# Substitutions in a minibinder against the ZYG-8 doublecortin domain

The target is the doublecortin domain of the serine/threonine-protein kinase ZYG-8 from Caenorhabditis elegans.

Target sequence: KRLRFYRNGDQYFKGIQYALQSDRVKSMQPLMEDLMKTVICDSTALPHGIRHIFTIDGAQRITSVDQFEDGGGYVCSSTDAFKPVDYS

Starting binder: SDEDMERFFQPLRDYAFARVKERKGGKMDTPLYMEVIRRIHRYVRERAERGEPLPSVEEAKAEIDRIIDELLQ

Predicted complex (target, then binder):
């Protein structure tokens, strides 16, 4: 699956593409670790790292890698408070 | 440039992530990692503000090790 990840509240970050390799990444923790090594890692936007991942509309929190959809956009957050900005 | 700075920091993120995990018994300590990242960015920024050139990647890695040692005291 090819996904795009944004930072909560950061409308200027254009997101990063991530290739979800289901044979290597089987749970949320290794996925978050992969993302934390990328340019998405910013101490202002993500002061506590990635703790939550929301659907781009903020309606759902992703808690399992099986919930990701191919071509989907998602928002990484240090807090449980989704900020609705224009991510795309 | 932003691309040059990103090219500089990518190996530092990789190094810091691996070293934090190593020091914590193979388990990732995200608060520690984020503090290390915050401090290495500050170290580089403060050198630039003094008009100094970017440190080498090896100097920056040594600084990352010193930061981790300080935080784990």
């Amino acid at each position: 699956k090819r996904l795009r990840f944004y930072r909560n509240g950061d409308q200027y970050f254009k997101g990063i593409q991530y290739a979800l390799q289901s044979d290597r990444v089987k749970s949320m923790q290794p996925l978050m670790e992969d993302l934390m090594k990328t340019v998405i890692c910013d101490s202002t936007a993500l002061p506590h790292g990635i703790r939550h991942i929301f659907t781009i509309d903020g309606a759902q929190r992703i808690t399992s890698v099986d919930q990701f959809e191919d071509g989907g956009g998602y928002v990484c957050s240090s807090t449980d408070a989704f900020k609705p900005v224009d991510y795309s | 440039s932003d691309e040059d700075m990103e090219r500089f920091f990518q190996p530092l993120r990789d190094y810091a992530f691996a070293r934090v995990k190593e020091r914590k018994g193979g388990k990732m300590d995200t608060p520690l990692y984020m503090e290390v990242i915050r401090r290495i960015h500050r170290y580089v920024r403060e050198r630039a503000e003094r008009g100094e050139p970017l440190p080498s990647v090896e100097e920056a890695k040594a600084e990352i090790d010193r930061i981790i040692d300080e935080l784990l005291q």

All structures and binding effects described here come from computation rather than measurement.

## Helix 1 and target Lys37

The first mutant is M5Q+Q10G+V57I. Binder Gln10, in helix 1, hydrogen-bonds to the backbone of target Lys37, while binder Met5 and Val57 have no stable target contacts. The mutant is predicted to associate more readily than the starting design and becomes the current lead. None of the new residues engages the target, so the contacts do not explain the gain.

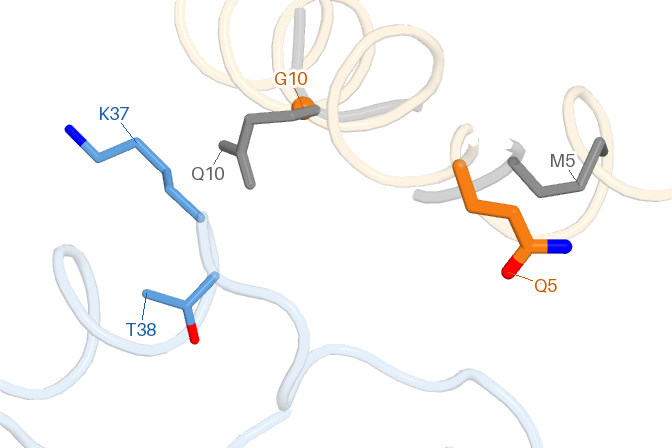
Q10G and M5Q with target Lys37 and Thr38, showing old side chains in gray, new ones in orange and target residues in blue. Throughout, dashed lines are the polar contacts of just the one model drawn; some don't hold up in repeat predictions, and the text doesn't count them.

## Helix 2 and the target surface from Met36 to Gly49

I37L alters a helix 2 isoleucine that rests against target Cys41. In the prediction, this mutant looks like a better binder than the current lead, and it is carried forward. Leu37 only grazes Cys41, while binder Lys21 gains a salt bridge to target Glu33. Leucine suits helices better than isoleucine does and may help seat the binder in this sequence context.

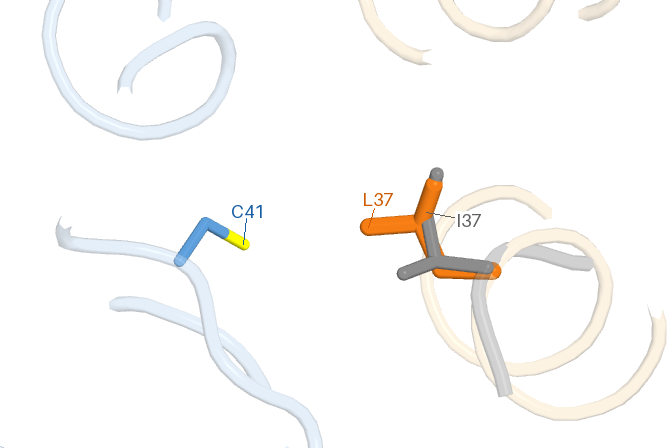
I37L beside target Cys41.

F8Y+T30V changes binder Phe8, which has no steady target partner, and Thr30, which lies against target Met36. The modelled complex seems just as tightly bound, and the current lead stays. Tyr8 makes no contact, and binder Met34 loses target His48. Val30 still meets Met36, probably because valine closely matches threonine in shape.

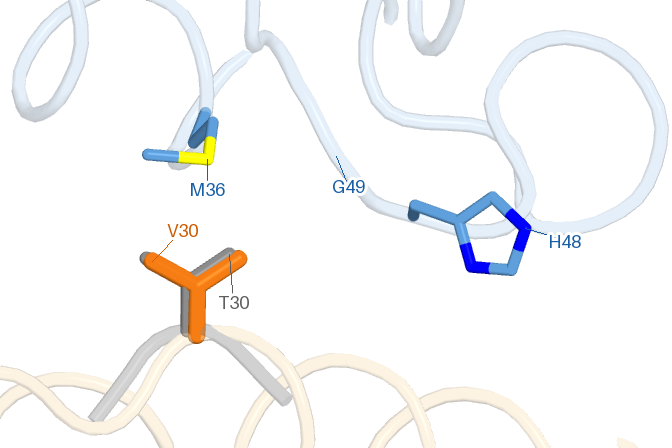
T30V with target Met36, His48 and Gly49.

R7E+F8Y+T30V repeats that pair and reverses the charge of binder Arg7, which also lacks a target partner. The combination is expected to leave affinity intact and is not kept. Val30 again touches target Met36, and Glu7 and Tyr8 remain outside the interface, which may be why the reversal is tolerated.

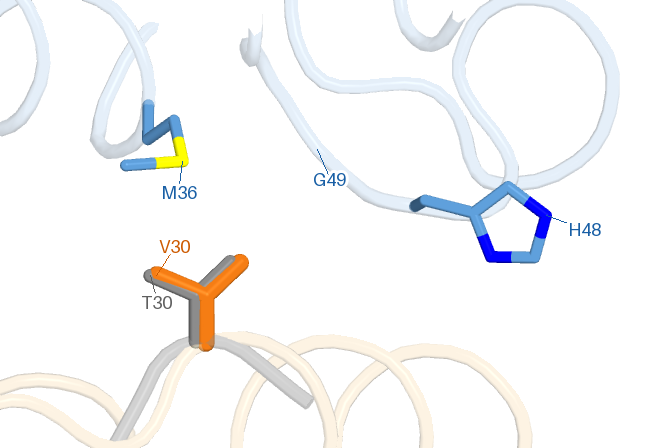
T30V in the triple mutant, with target Met36, His48 and Gly49.

M34I replaces a helix 2 methionine that spans target loop residues Cys41, Ser43, His48 and Gly49. Relative to the current lead, it is predicted to strongly disfavor complex formation and is dropped. Ile34 reaches only Ser43 and Gly49, and binder Arg38 loses both its packing against Ser43 and its hydrogen bond to the target Pro47 backbone. Binder Arg13 and Phe17 gain contacts with target Val39 and Met36, respectively. A shorter, branched side chain apparently cannot follow this loop as flexible methionine does.

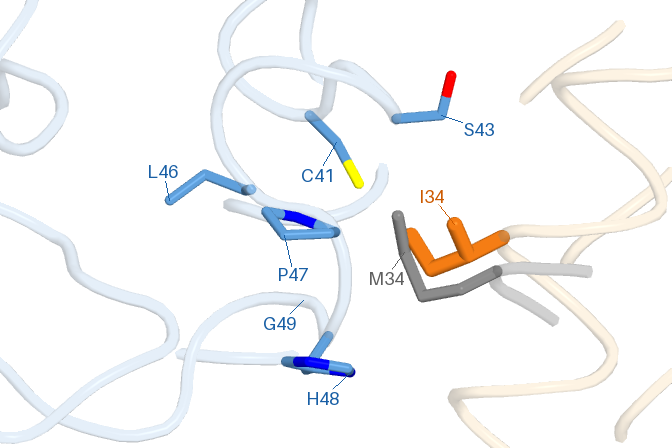
M34I with target Cys41, Ser43 and Leu46 through Gly49.

## The binder's amino terminus

D2E+F8Y+L54Q alters binder Asp2 and Phe8 in helix 1 and Leu54 in a loop, none in steady contact with the target. The predicted result is likely a wash, so the current lead stands. Glu2 forms a salt bridge with target Lys14, and binder Met28 settles against target Glu33, while binder Met34 loses target His48. Peripheral salt bridges often add little because water competes for both charges.

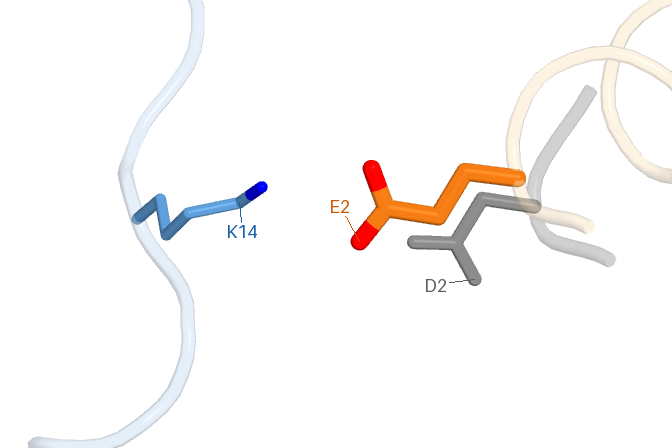
D2E with target Lys14.

## Around target Met36 and Cys41

R13K+M34F changes binder Met34, on the target loop, and binder Arg13, which lies against target Lys37 and Thr38 and hydrogen-bonds to their backbones. The mutant is predicted to associate far less readily than the current lead and is discarded. No reliable bound arrangement emerges. Lysine lacks arginine's broad hydrogen-bonding group, and phenylalanine is bulkier and stiffer than methionine, so either could be responsible.

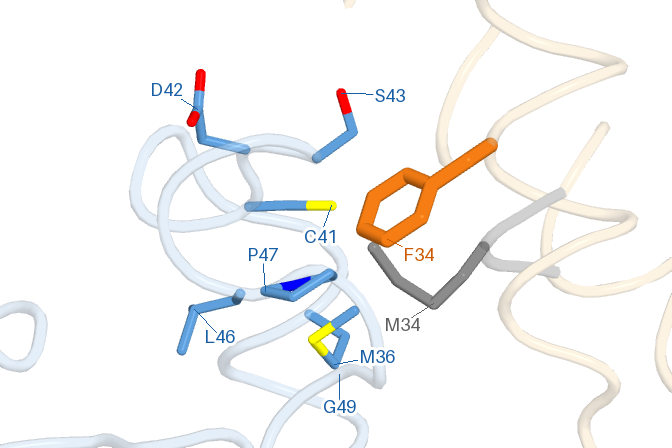
M34F with target residues including Met36, Cys41, Ser43 and Gly49.

In E22A+T30V+Y33F, binder Glu22 has no target partner, whereas Thr30 and Tyr33 in helix 2 both touch target Met36. Tyr33 also hydrogen-bonds to that residue's backbone. The modelled mutant looks like a worse binder than the current lead and is set aside. Ala22 makes no contact and Val30 keeps Met36, but Phe33 loses the hydrogen bond and only brushes target Met36 and Cys41. A loosely seated ring is a plausible cause, though it is not tested alone.

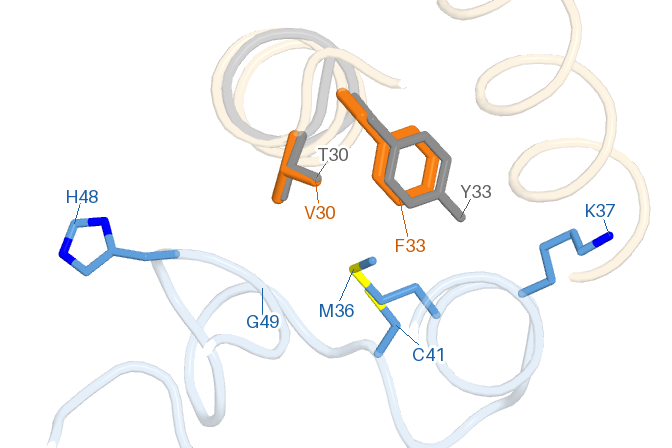
T30V and Y33F with target Met36, Lys37, Cys41, His48 and Gly49.

L37Q puts a polar amide where binder Leu37 lightly touches target Cys41. The computed complex seems more loosely bound, so leucine stays. Gln37 has no lasting target contact. Binder Arg13 loses its hydrogen bond to target Thr38, and binder Thr30 and Met34 lose target Met36 and His48, respectively. A hydrophobic residue here may help position the side chains that do the binding.

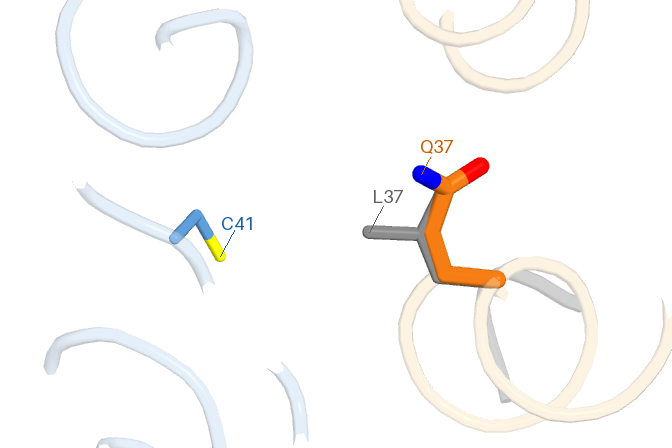
L37Q beside target Cys41.

R13Q+M34I shortens both the binder arginine that holds target Lys37 and Thr38 and the methionine that spans the target loop. The pair is expected to lower affinity sharply and is rejected. The binder can no longer be placed with confidence. Since M34I is already very damaging alone, the cost of Gln13 is unknown.

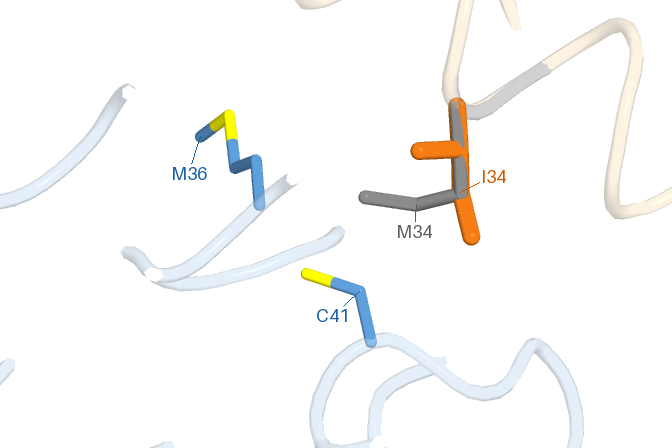
M34I with target Met36 and Cys41, with the earlier binder superimposed on the new pose.

Y33Q removes the binder's aromatic ring from target Met36, along with the hydroxyl that bonds to its backbone. Relative to the current lead, the substitution seems to strongly disfavor the predicted complex and is not retained. There is no dependable pose to inspect. Glutamine can donate a hydrogen bond, but probably lacks the reach and packing surface of the ring.

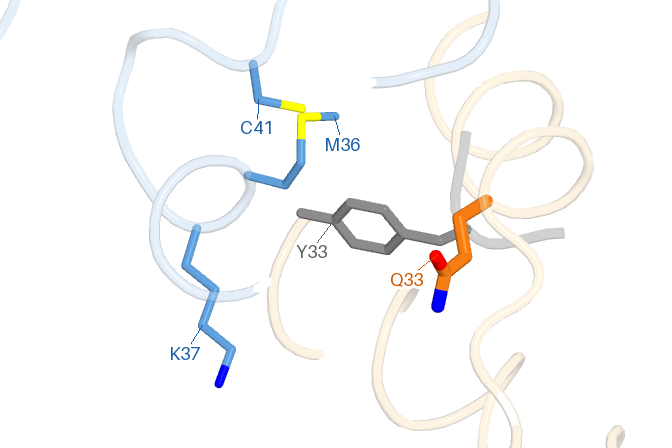
Y33Q with target Met36, Lys37 and Cys41.

D14Q+T30M changes binder Asp14, which skims target Lys37 from helix 1, and binder Thr30, against target Met36. It is likely a setback for predicted binding, and the current lead remains. Gln14 makes no steady contact, while Met30 keeps Met36. Binder Arg13, Met28 and Met34 gain target Cys41, Glu33 and Met36, respectively. However, Met34 leaves target His48 and Gly49, and binder Lys21 loses its salt bridge. The exchange appears unfavorable, but this mutant cannot show which substitution drives it.

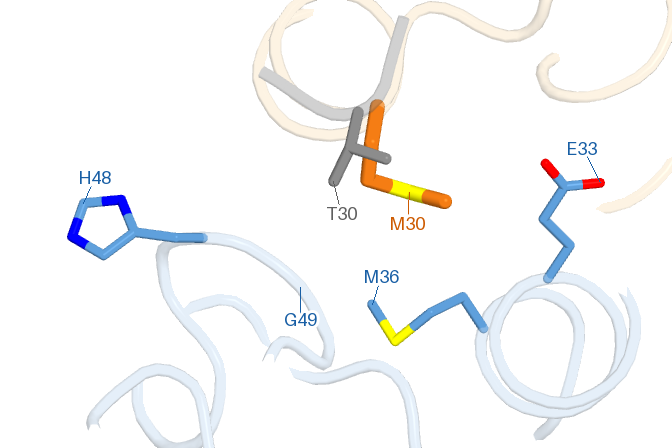
T30M with target Glu33, Met36, His48 and Gly49.

Y33I places a branched aliphatic residue where binder Tyr33 packs against and hydrogen-bonds to target Met36. The mutant is predicted to associate far less readily than the current lead and is dropped. Its position on the target is uncertain. Hydrophobicity alone seems insufficient here, which again suggests a need for the ring.

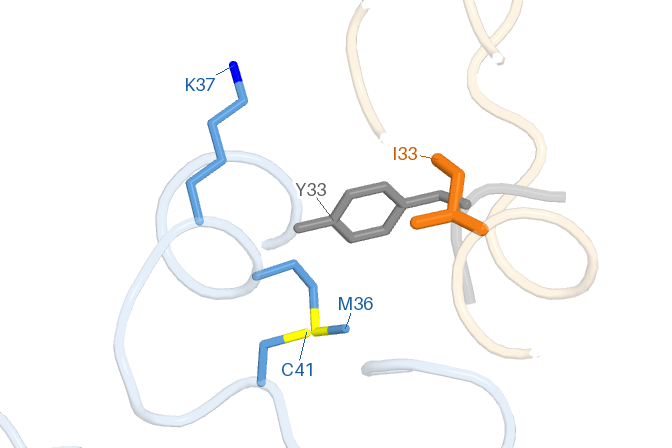
Y33I with target Met36, Lys37 and Cys41.

E6Y+R13W+Y33W introduces large aromatics at binder Glu6, which grazes target Val39, and at Arg13 and Tyr33, which hold the target backbone from Met36 to Thr38. In the prediction it looks like a far worse binder than the current lead, and it is discarded. No trustworthy pose results. Tryptophan may fit poorly at either backbone-binding position, but the effects cannot be separated.

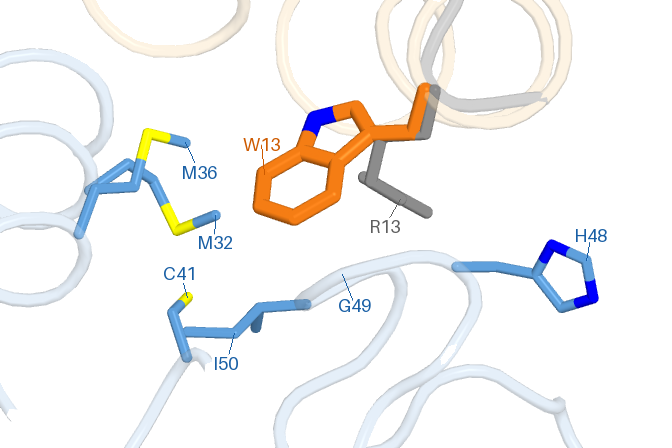
R13W with target residues including Met32, Met36, Cys41 and Ile50, with the earlier binder superimposed on the new pose.

## Along the target helix from Glu33 to Lys37

M28Y replaces a binder loop methionine in faint contact with target Glu33. The modelled complex seems more loosely bound, so methionine stays. Tyr28 lies against target Gln29 and Glu33, but binder Thr30 loses target Met36, and binder Met34 trades target His48 for Met36. The ring may gain its contacts at the expense of helix 2.

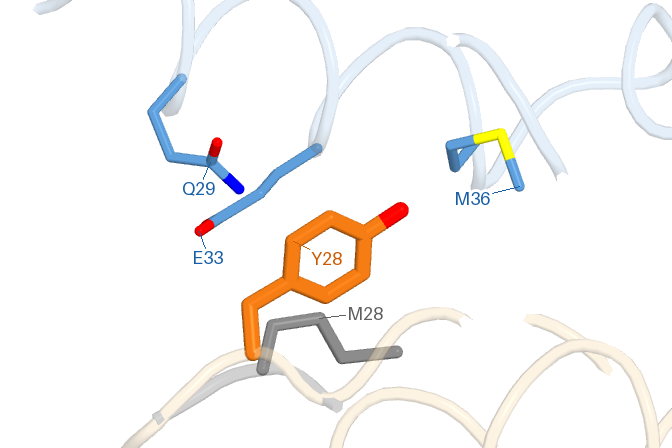
M28Y with target Gln29, Glu33 and Met36.

T30M alone lengthens the binder side chain that rests on target Met36. It is expected to lower affinity and is not kept. Met30 touches target Met36 and Gly49, while binder Arg13 and Met34 gain target Cys41 and Met36, respectively. These added contacts do not explain the loss, though the site may prefer a compact residue.

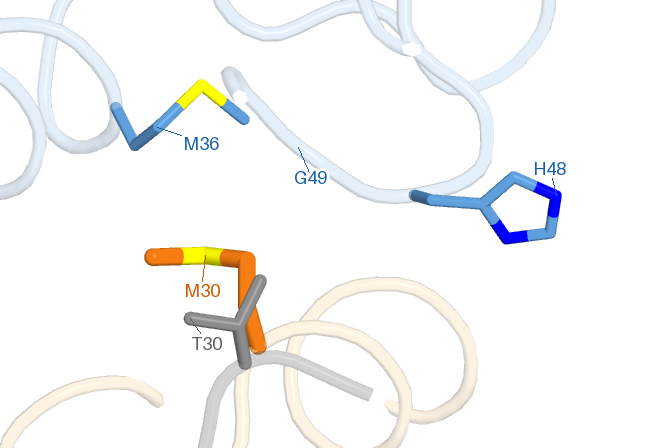
T30M with target Met36, His48 and Gly49.

D14W puts a large ring where binder Asp14 skims target Lys37. Relative to the current lead, it seems to leave predicted complex formation unaffected and is not adopted. Trp14 lies against Lys37, and binder Met28 replaces Thr30 as a partner of target Met36. The gains and loss may cancel.

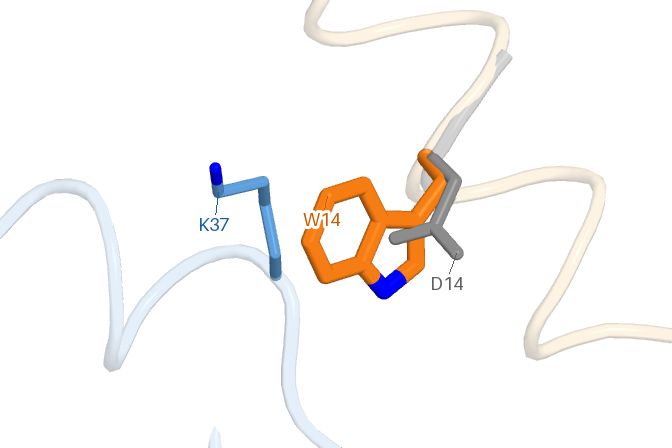
D14W beside target Lys37.

D14I+T30V makes two binder positions nonpolar: Asp14, in light contact with target Lys37, and Thr30, against target Met36. It is likely an improvement in predicted binding and becomes the current lead. Ile14 has no steady target contact and Val30 keeps Met36, so the contacts offer no explanation. Earlier mutants containing T30V bring no gain, which hints at Ile14 or the pairing, but neither substitution is tested alone.

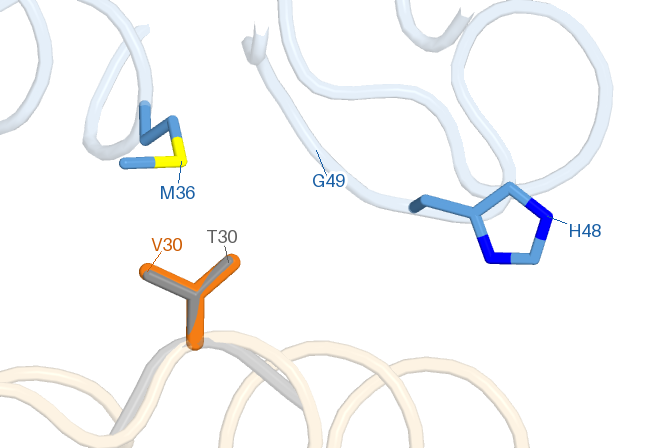
T30V in the D14I+T30V mutant, with target Met36, His48 and Gly49.

## Adjacent turns of helix 2

Y33F+L37I removes the binder hydroxyl bonded to target Met36 and restores isoleucine where Leu37 grazes target Cys41. The mutant is predicted to associate about as readily as the current lead, which stays. Phe33 packs against Met36 and Cys41, and Ile37 has no stable contact. Binder Arg13 gains Cys41, while binder Val30 loses Met36. The ring sits more snugly than in E22A+T30V+Y33F, which may offset the missing hydrogen bond.

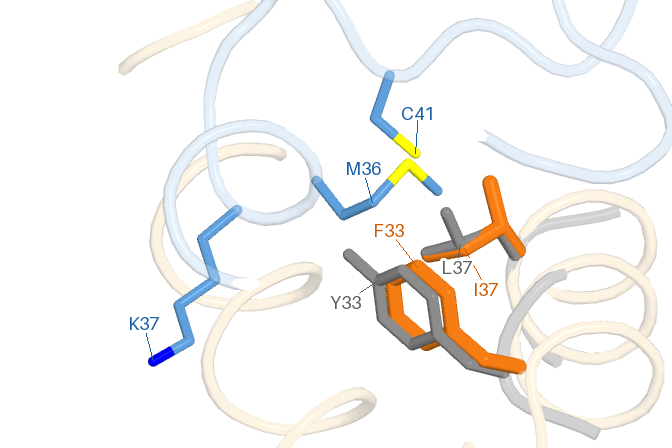
Y33F and L37I with target Met36, Lys37 and Cys41.

## The whole interface

The best design overall is M5Q+Q10G+D14I+T30V+I37L+V57I. It is predicted to bind far better than the starting design, and its interface is modelled with confidence.

Final binder: SDEDQERFFGPLRIYAFARVKERKGGKMDVPLYMEVLRRIHRYVRERAERGEPLPSIEEAKAEIDRIIDELLQ

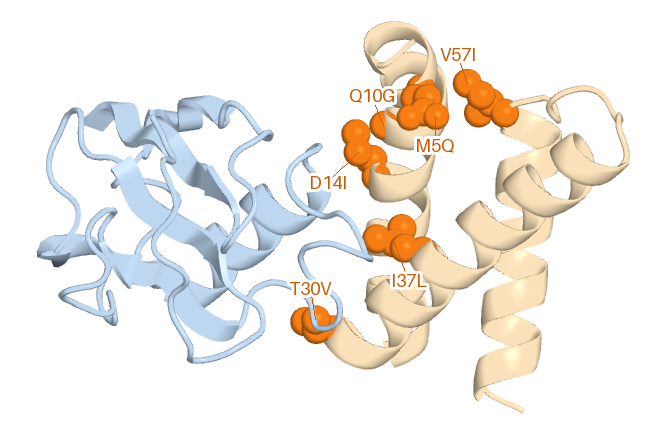
The final complex, with the target in pale blue, the binder in pale orange and side chains that differ from the start as orange spheres.

The predictions favor a binder that combines close packing with hydrogen bonds to the target backbone. On binder helix 1, Arg13 bonds to target Lys37 and Thr38, Phe17 lies against target Glu33 and Lys37, and Lys21 pairs with the charge of Glu33. Every mutant lacking Arg13 fares much worse, although each also carries other substitutions.

On binder helix 2, the predictions favor a compact valine or threonine at position 30 and a tyrosine at 33, both against target Met36, with phenylalanine tolerated at 33 in one context. They also favor flexible methionine at 34 across the target loop and a hydrophobic residue, preferably leucine, at 37. Binder Arg38, never varied, completes the site at target Ser43 and the Pro47 backbone.

The predictions argue against isoleucine at binder position 34, glutamine or isoleucine at 33, glutamine at 37, methionine at 30 and tyrosine at 28. Extra contacts from larger side chains are a poor guide here: the mutants with better predicted binding all keep Arg13, Tyr33 and Met34 and change residues outside that core.